# Side-chain requirements of a nanobody against a virion structural protein

The nanobody covers a surface of β-strands and adjoining loops on its target, a virion structural protein of bacterial source. This surface combines exposed backbone groups with hydrophobic, polar and charged side chains.

Target sequence: MATNFKNIIAKDVGTQRVAVYTTPAATSTTIIGMNIANLTGSMVDCSVEIGDEASNIGFLVKDMPIAPNSSMKPIGKGEKIVLDATNVLYVTSNQTDSLDVILSIVEIV

Starting nanobody: QVKLEESGGGLVQAGGSLRLSCAASGRSFRIYNMGWFRQTPGKERELVAAIYAGGGGTHYADSVKGRFTISRDNAKSTVYLQMNSLKPEDTAVYYCAAGLYYNEYDYWGPGTQVTVSS

Backbone model:
């Protein structure tokens, strides 16, 4: 059993749905933190999804407004979100090149 | 882990089209972000197009937007690059790549040569 602490930075996320992270095979991942910053002077809507190989999709947030030059944390204080092997975390914006995403995770292999 | 092999390269006249294919073998093709990169002699590899895992979107380099289209067929474990309106500056070795983390590609094919004559 190995424990890997990682962060992933997805810059300038726009209207194309970005797969920020996929849990490797034989791995269990816990999200320990996630921050999404609106880089623009306009209100931007953000969606965060988790999907599996069977095409089941769950939204952590959908079309959540983020104020200009502000950020949001889709995972509440003390909450832990698990990503099973092969689960994918997606981020999408309603505006081109508008969001920076920082994801902090622990992988247990 | 995944093993990648490109095909479809060759010689084409400027203004022409080619379709590159990348066959993947190994587990769980659908969960990989896939990308096409190209490299000209003396330069570093550059990202041409990416298609994200599991029904995710696409990304294109500015130099190819509107001319190139990336797509994937998860049932056939294959990613494609349709290259239209080819220019001599598109001449390069094209590489298929796969990764599980954003903007990180850990698995690479051997490359296929594309040559665009004037």
């Amino acid at each position: 059993m190995a424990t890997n602490f990682k962060n992933i930075i997805a810059k300038d996320v726009g209207t194309q749905r970005v797969a920020v992270y996929t849990t490797p095979a034989a791995t269990s991942t816990t999200i320990i933190g996630m921050n999404i910053a609106n880089l623009t002077g306009s209100m931007v809507d953000c969606s965060v999804e988790i999907g599996d190989e069977a095409s089941n999709i769950g939204f952590l947030v959908k079309d959540m407004p983020i104020a200009p030059n502000s950020s949001m944390k889709p995972i509440g204080k003390g909450e832990k979100i698990v990503l099973d092997a092969t689960n994918v975390l997606y981020v999408t914006s309603n505006q081109t090149d508008s969001l920076d995403v920082i994801l902090s995770i622990v992988e247990i292999v | 882990q995944v093993k990648l092999e490109e095909s479809g390269g060759g010689l084409v006249q400027a203004g022409g089209s080619l379709r590159l294919s990348c066959a993947a073998s190994g587990r769980s093709f659908r969960i990989y972000n896939m990308g096409w990169f190209r490299q000209t002699p003396g330069k570093e590899r550059e990202l041409v197009a990416a298609i994200y895992a599991g029904g995710g979107g696409t990304h294109y380099a500015d130099s190819v937007k509107g001319r190139f289209t990336i797509s994937r067929d998860n049932a056939k474990s294959t990613v494609y690059l349709q290259m239209n309106s080819l220019k001599p500056e598109d001449t390069a070795v094209y590489y298929c790549a796969a990764g599980l983390y954003y903007n990180e590609y850990d698995y690479w094919g051997p490359g296929t040569q594309v040559t665009v004559s004037s």

Residues are numbered sequentially along each chain, without an antibody numbering scheme. All structures and binding outcomes here come from computation rather than experiment.

Of the nanobody's binding loops, CDR1 lies near target Thr22, Glu53 and Thr86, CDR2 follows target Gln16 to Ala19, and CDR3 pairs with the backbone of target Val20 and Thr22. Each mutant is built on and compared with the baseline, the best design so far. Mutations come in pairs, so their individual effects can only be inferred.

(1) Y52W and G54E alter CDR2, where Tyr52 rests on target Val18 and Ala19 and the Gly54 backbone hydrogen-bonds to target Arg17 and Tyr90. The predicted interaction gains strength over the starting design, and this mutant becomes the baseline. Trp52 keeps the same partners, while Glu54 retains only the Tyr90 bond. The larger ring may bury more hydrophobic surface, although either mutation could be responsible.

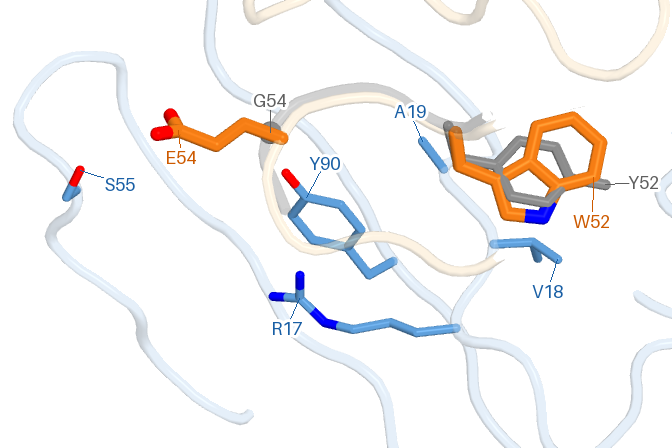
Y52W and G54E, with old side chains gray, new ones orange, and target residues including Arg17, Val18, Ala19 and Tyr90 blue. Dashes in these pictures mark polar contacts in a single prediction; the text counts only contacts that most of the models share.

(2) L100I and Y101L alter CDR3. Leu100 touches target Thr22 and Pro24, while Tyr101 lies against target Lys6, Ile8, Tyr21 and Pro24 and hydrogen-bonds to Glu107. Put simply, the pair is predicted to make the nanobody stick far less tightly. No reliable binding geometry emerges, perhaps partly because leucine offers target Glu107 no polar partner.

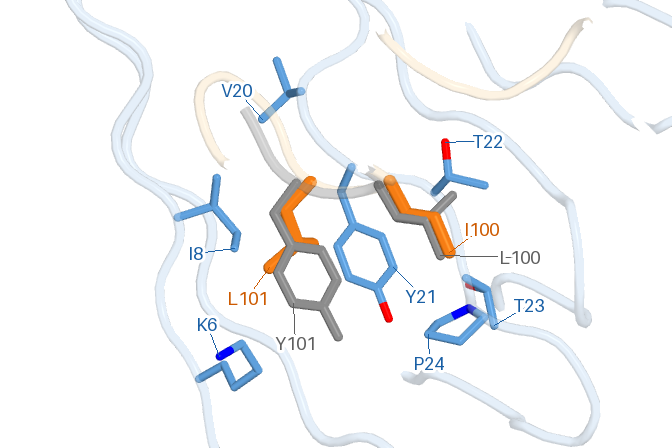
Y101L and L100I overlaid on the baseline pose, near target Lys6, Tyr21 and Thr22.

(3) G57D replaces a glycine paired with the backbone of target Arg17, and Y102E removes a ring covering target Ala10, Val18 and Val20. Their computed effect is to reduce binding sharply. The mutant cannot be placed with confidence, but burying a carboxylate on that hydrophobic patch would plausibly be costly.

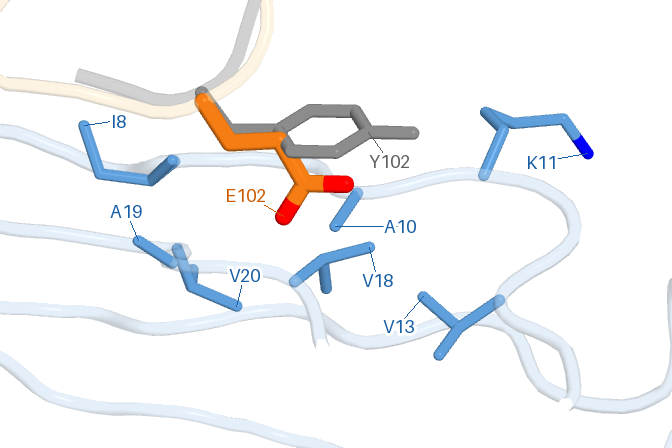
Y102E overlaid on the baseline pose, near target Ala10, Val18 and Val20.

(4) I31S and L100T change residues that both touch target Thr22, with Ile31 also reaching target Thr86 and Leu100 target Pro24. In short, much worse binding is expected. The nanobody's position is uncertain; smaller, polar side chains probably leave this region poorly covered.

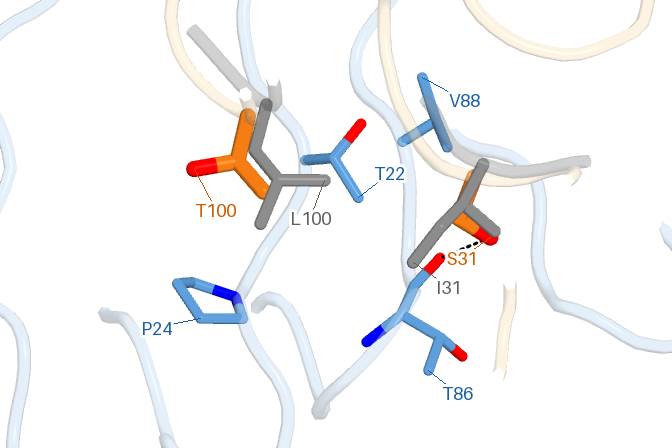
I31S and L100T beside target Thr22, Pro24 and Thr86.

(5) R30F replaces an arginine lying against target Glu53, and T58G a threonine whose backbone bonds to target Gln16. The modelled interaction loses much of its strength against the baseline. No dependable complex results. Lost charge attraction or a more flexible CDR2 could contribute.

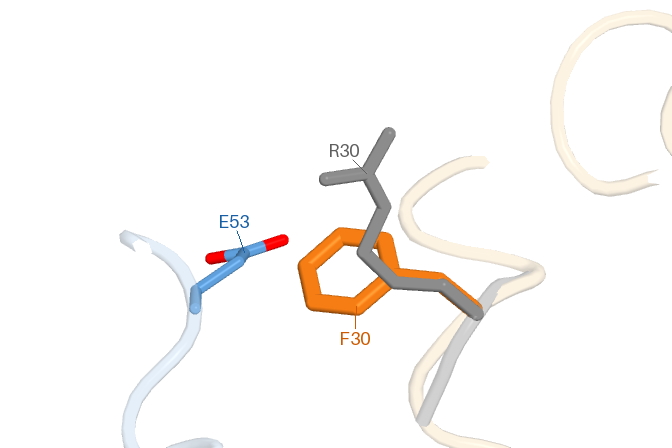
R30F overlaid on the baseline pose, beside target Glu53.

(6) R30L changes the same neighbor of target Glu53, while N33M removes an amide bonded to the backbone of target Ala19. The nanobody is predicted to hold on far less tightly. Its contacts are unresolved, but neither hydrophobic replacement seems able to supply the original polar chemistry.

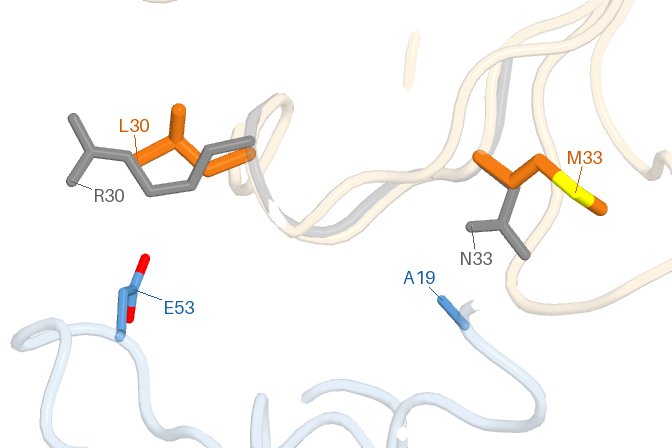
R30L and N33M overlaid on the baseline pose, near target Ala19 and Glu53.

(7) L100F and Y101R replace the leucine on target Thr22 and Pro24 and the tyrosine bonded to target Glu107. Together they boost predicted binding, and both join Trp52 and Glu54 in the baseline. Phe100 keeps leucine's contacts and makes an additional backbone hydrogen bond to target Thr22. Arg101 forms a salt bridge with target Glu107 and lies along Lys6, Ile8 and Tyr21. Elsewhere, nanobody Arg30 gains a bond to the backbone of target Thr86, while nanobody Ser28 loses its bond to target Glu53. The salt bridge and broader ring may outweigh repulsion between Arg101 and target Lys6.

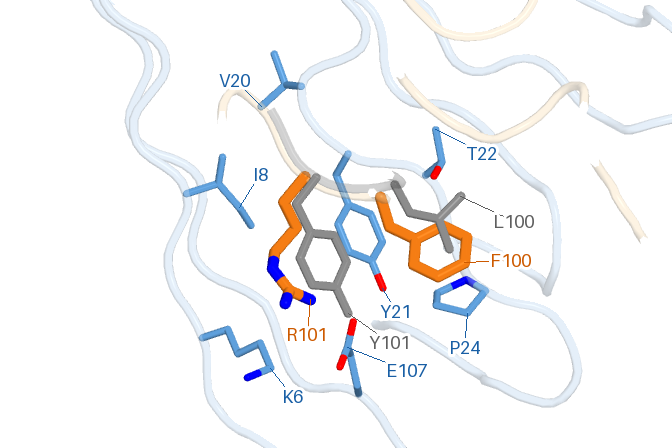
Y101R and L100F among target Lys6, Tyr21, Thr22, Pro24 and Glu107.

(8) G55D changes a glycine whose backbone bonds to target Arg17, and R101Y reverts the arginine paired with target Glu107. The prediction, in brief, is much worse binding, with no trustworthy pose. Tyrosine cannot form the salt bridge, but earlier baselines accommodate it, so Asp55 may also disturb CDR2.

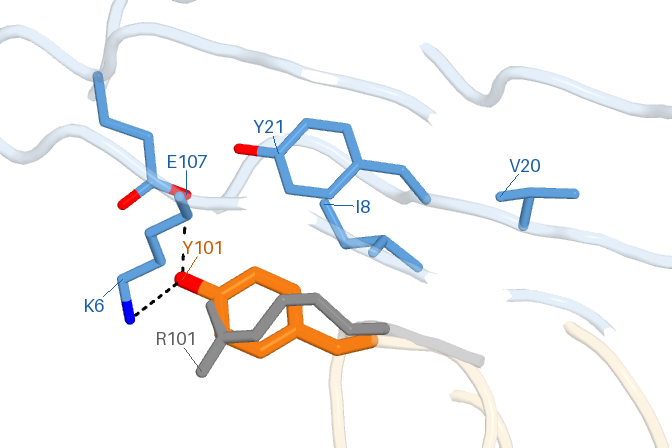
R101Y near target Lys6, Ile8, Tyr21 and Glu107.

(9) W52Y and F100S shrink the residues covering target Val18 and Ala19, and Thr22 and Pro24, respectively. The computed interaction is far weaker than the baseline's. Tyr52 touches only Val18, and Ser100 loses Pro24 and the additional Thr22 bond. Bonds from nanobody Arg30 to target Thr86 and from nanobody Tyr102 to target Lys11 also disappear, suggesting a generally looser fit.

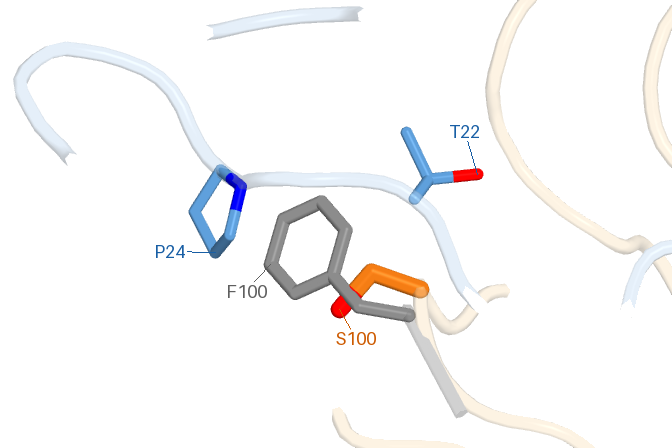
F100S beside target Thr22 and Pro24.

(10) T58L and F100I replace the threonine bonded to target Gln16 and the ring on target Thr22 and Pro24. Put simply, the modelled nanobody sticks much less tightly. Those partners remain, but the additional Thr22 bond is lost, as are the contacts of nanobody Arg30 and Ala53 with target Thr86 and Val88. The β-branched isoleucine may seat the loops differently.

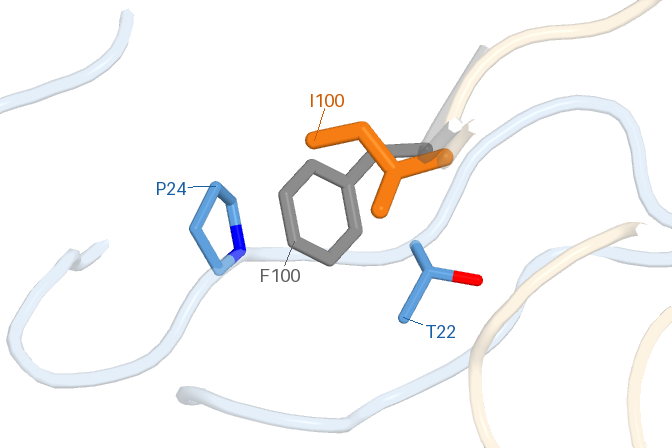
F100I beside target Thr22 and Pro24.

(11) W52I removes the ring on target Val18 and Ala19, while A53E enlarges an alanine touching target Val88. Their effect is a steep fall in predicted binding. No convincing arrangement is found, possibly because isoleucine covers less surface and glutamate fits poorly against valine.

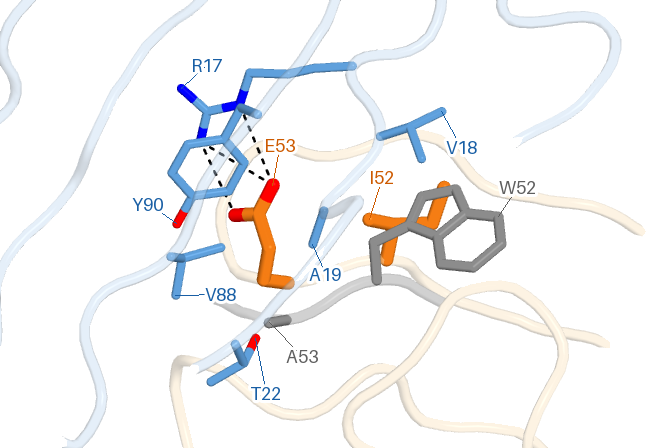
A53E and W52I near target Val18, Ala19 and Val88.

(12) W52I, again over target Val18 and Ala19, now accompanies G57K at the backbone pairing with target Arg17. In short, far poorer binding is predicted. The binding mode is undetermined; the lost ring and reduced backbone freedom are both plausible causes.

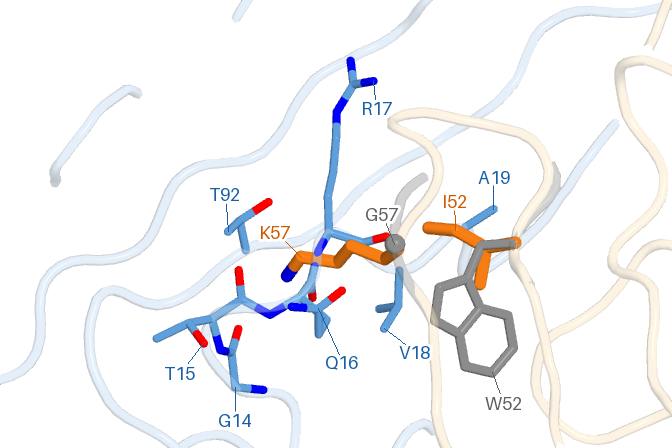
W52I and G57K overlaid on the baseline pose, near target Gln16, Arg17, Val18 and Ala19.

(13) G57S and R101K alter the partners of target Arg17 and Glu107, respectively. The predicted interaction loses considerable strength against the baseline, and its geometry is unclear. Position 57 may need a conformation that favors glycine, and lysine, although still positive, lacks arginine's reach and flat hydrogen-bonding group.

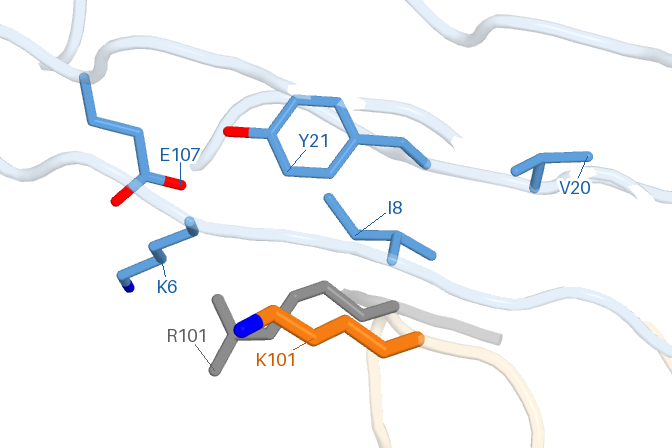
R101K near target Lys6, Tyr21 and Glu107.

(14) F100Y adds a hydroxyl to the ring on target Thr22 and Pro24, while Y102L replaces the tyrosine that covers target Ala10, Val18 and Val20 and bonds to the Lys11 backbone. The nanobody is expected to stick far less tightly. Packing persists, and Tyr100 and Trp52 even gain target Tyr21 and Arg17, respectively. However, the Lys11 bond, the additional Thr22 bond and nanobody Arg30's bond to target Thr86 vanish, which may outweigh those gains.

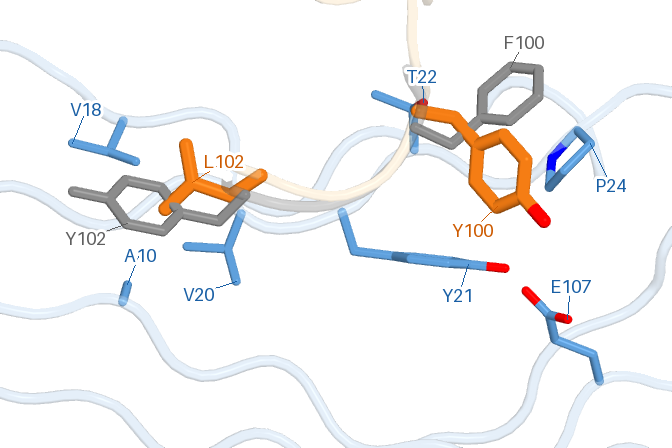
Y102L and F100Y among target Ala10, Val18, Val20, Tyr21 and Thr22.

(15) E54F changes a residue whose backbone bonds to target Tyr90, and R101K shortens the partner of target Glu107. The pair greatly reduces computed binding. No pose is well supported. Lysine may again bridge poorly, although a cost from Phe54 cannot be excluded.

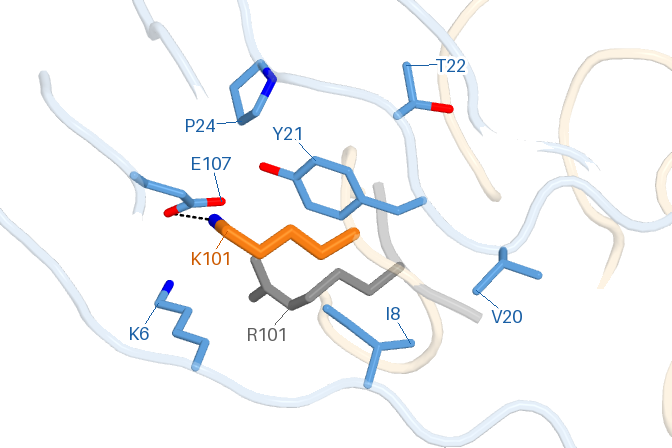
R101K among target Lys6, Ile8, Tyr21 and Glu107.

(16) R30N replaces the arginine contacting target Glu53 and Thr86, and G57E the glycine paired with target Arg17. The expectation is much worse binding. The nanobody has no reliable placement, as in the earlier mutants altering either position, which suggests that arginine's reach, glycine's flexibility or both matter.

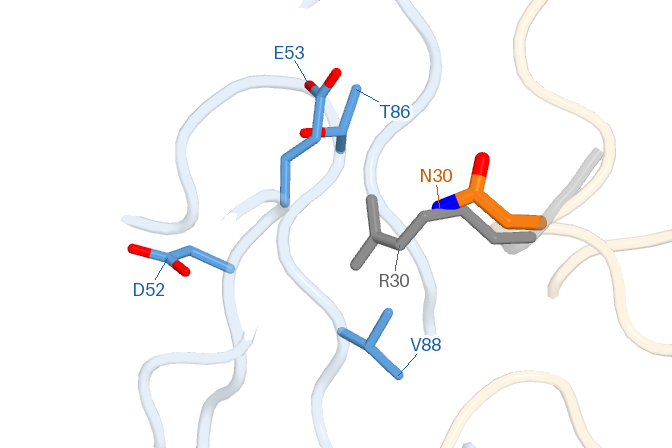
R30N overlaid on the baseline pose, near target Asp52, Glu53 and Thr86.

(17) I31P and T58D change the isoleucine on target Thr22 and Thr86 and the threonine bonded to target Gln16. The modelled interaction falls far below the baseline in strength. Both positions keep their contacts, while nanobody Phe100 loses its additional Thr22 bond. So small a change does not readily explain the result.

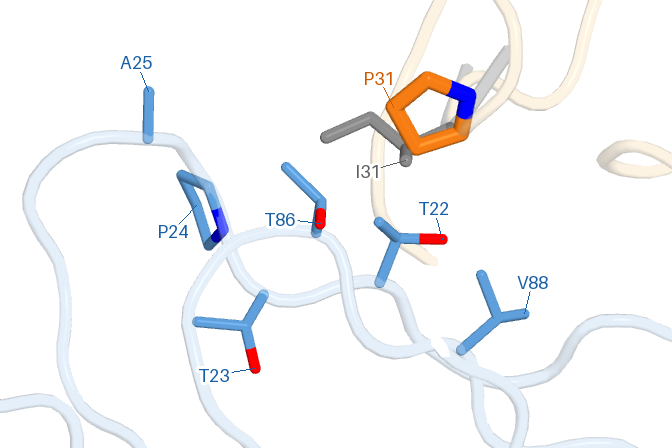
I31P near target Thr22, Pro24 and Thr86.

(18) T58Y enlarges the partner of target Gln16, and F100S removes the ring on target Thr22 and Pro24. Put simply, the predicted hold is much looser. Tyr58 adds packing against Gln16, but this apparently cannot offset Ser100's loss of Pro24 and the additional Thr22 bond.

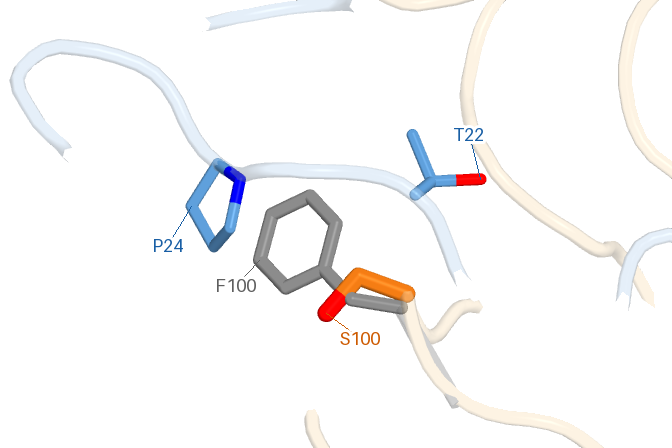
F100S with target Thr22 and Pro24.

(19) S28L replaces a serine that only grazes target Thr86, and R30Y the arginine contacting target Glu53 and Thr86. Their effect is to cut predicted binding sharply. Leu28 now rests against Thr86 and Tyr30 against Glu53, but the hydrogen bond to Thr86 is gone. The added packing probably does not repay the loss of that bond and the positive charge.

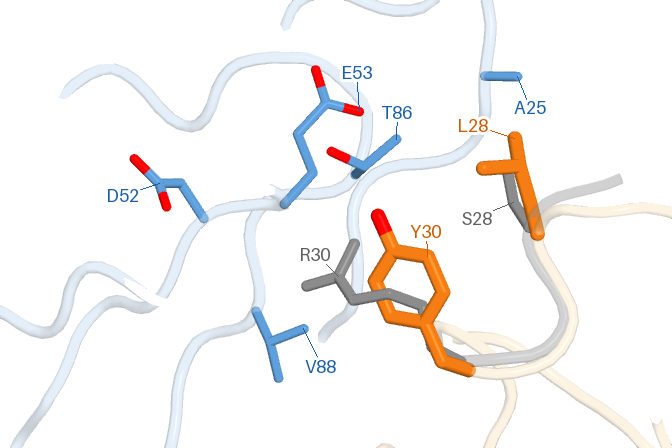
R30Y and S28L near target Asp52, Glu53 and Thr86.

The best design is mutant 7, which carries Y52W, G54E, L100F and Y101R. Its interface is confidently modelled, and its predicted binding is far better than that of the starting nanobody.

Final nanobody: QVKLEESGGGLVQAGGSLRLSCAASGRSFRIYNMGWFRQTPGKERELVAAIWAEGGGTHYADSVKGRFTISRDNAKSTVYLQMNSLKPEDTAVYYCAAGFRYNEYDYWGPGTQVTVSS

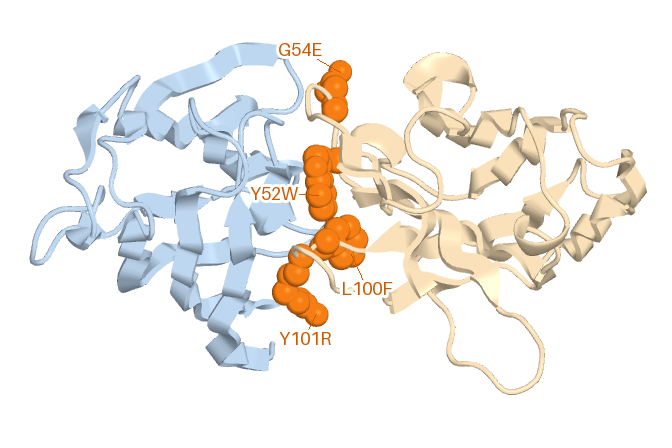
The final complex, with the target pale blue, the nanobody pale orange and the mutated side chains as orange spheres.

The predictions favor a binder that pairs with the target backbone at Arg17, Val20 and Thr22 and covers the neighboring surface with aromatic rings: Trp52 on target Val18 and Ala19, Phe100 on target Thr22 and Pro24, and Tyr102 on target Ala10, Val18 and Val20. They also favor binder arginines at positions 30 and 101, facing target Glu53 and Glu107. Binder Ile31 and Ala53 add compact hydrophobic packing, while Asn33 and the CDR2 backbone supply hydrogen bonds.

The disfavored mutants shrink those rings, replace either arginine, put charge against hydrophobic patches, or substitute binder Gly55, Gly57 or Thr58. Since no mutation is tested alone, these preferences remain inferences. Where a mutant trades the final design's hydrogen bonds for extra packing, the predictions favor keeping the bonds.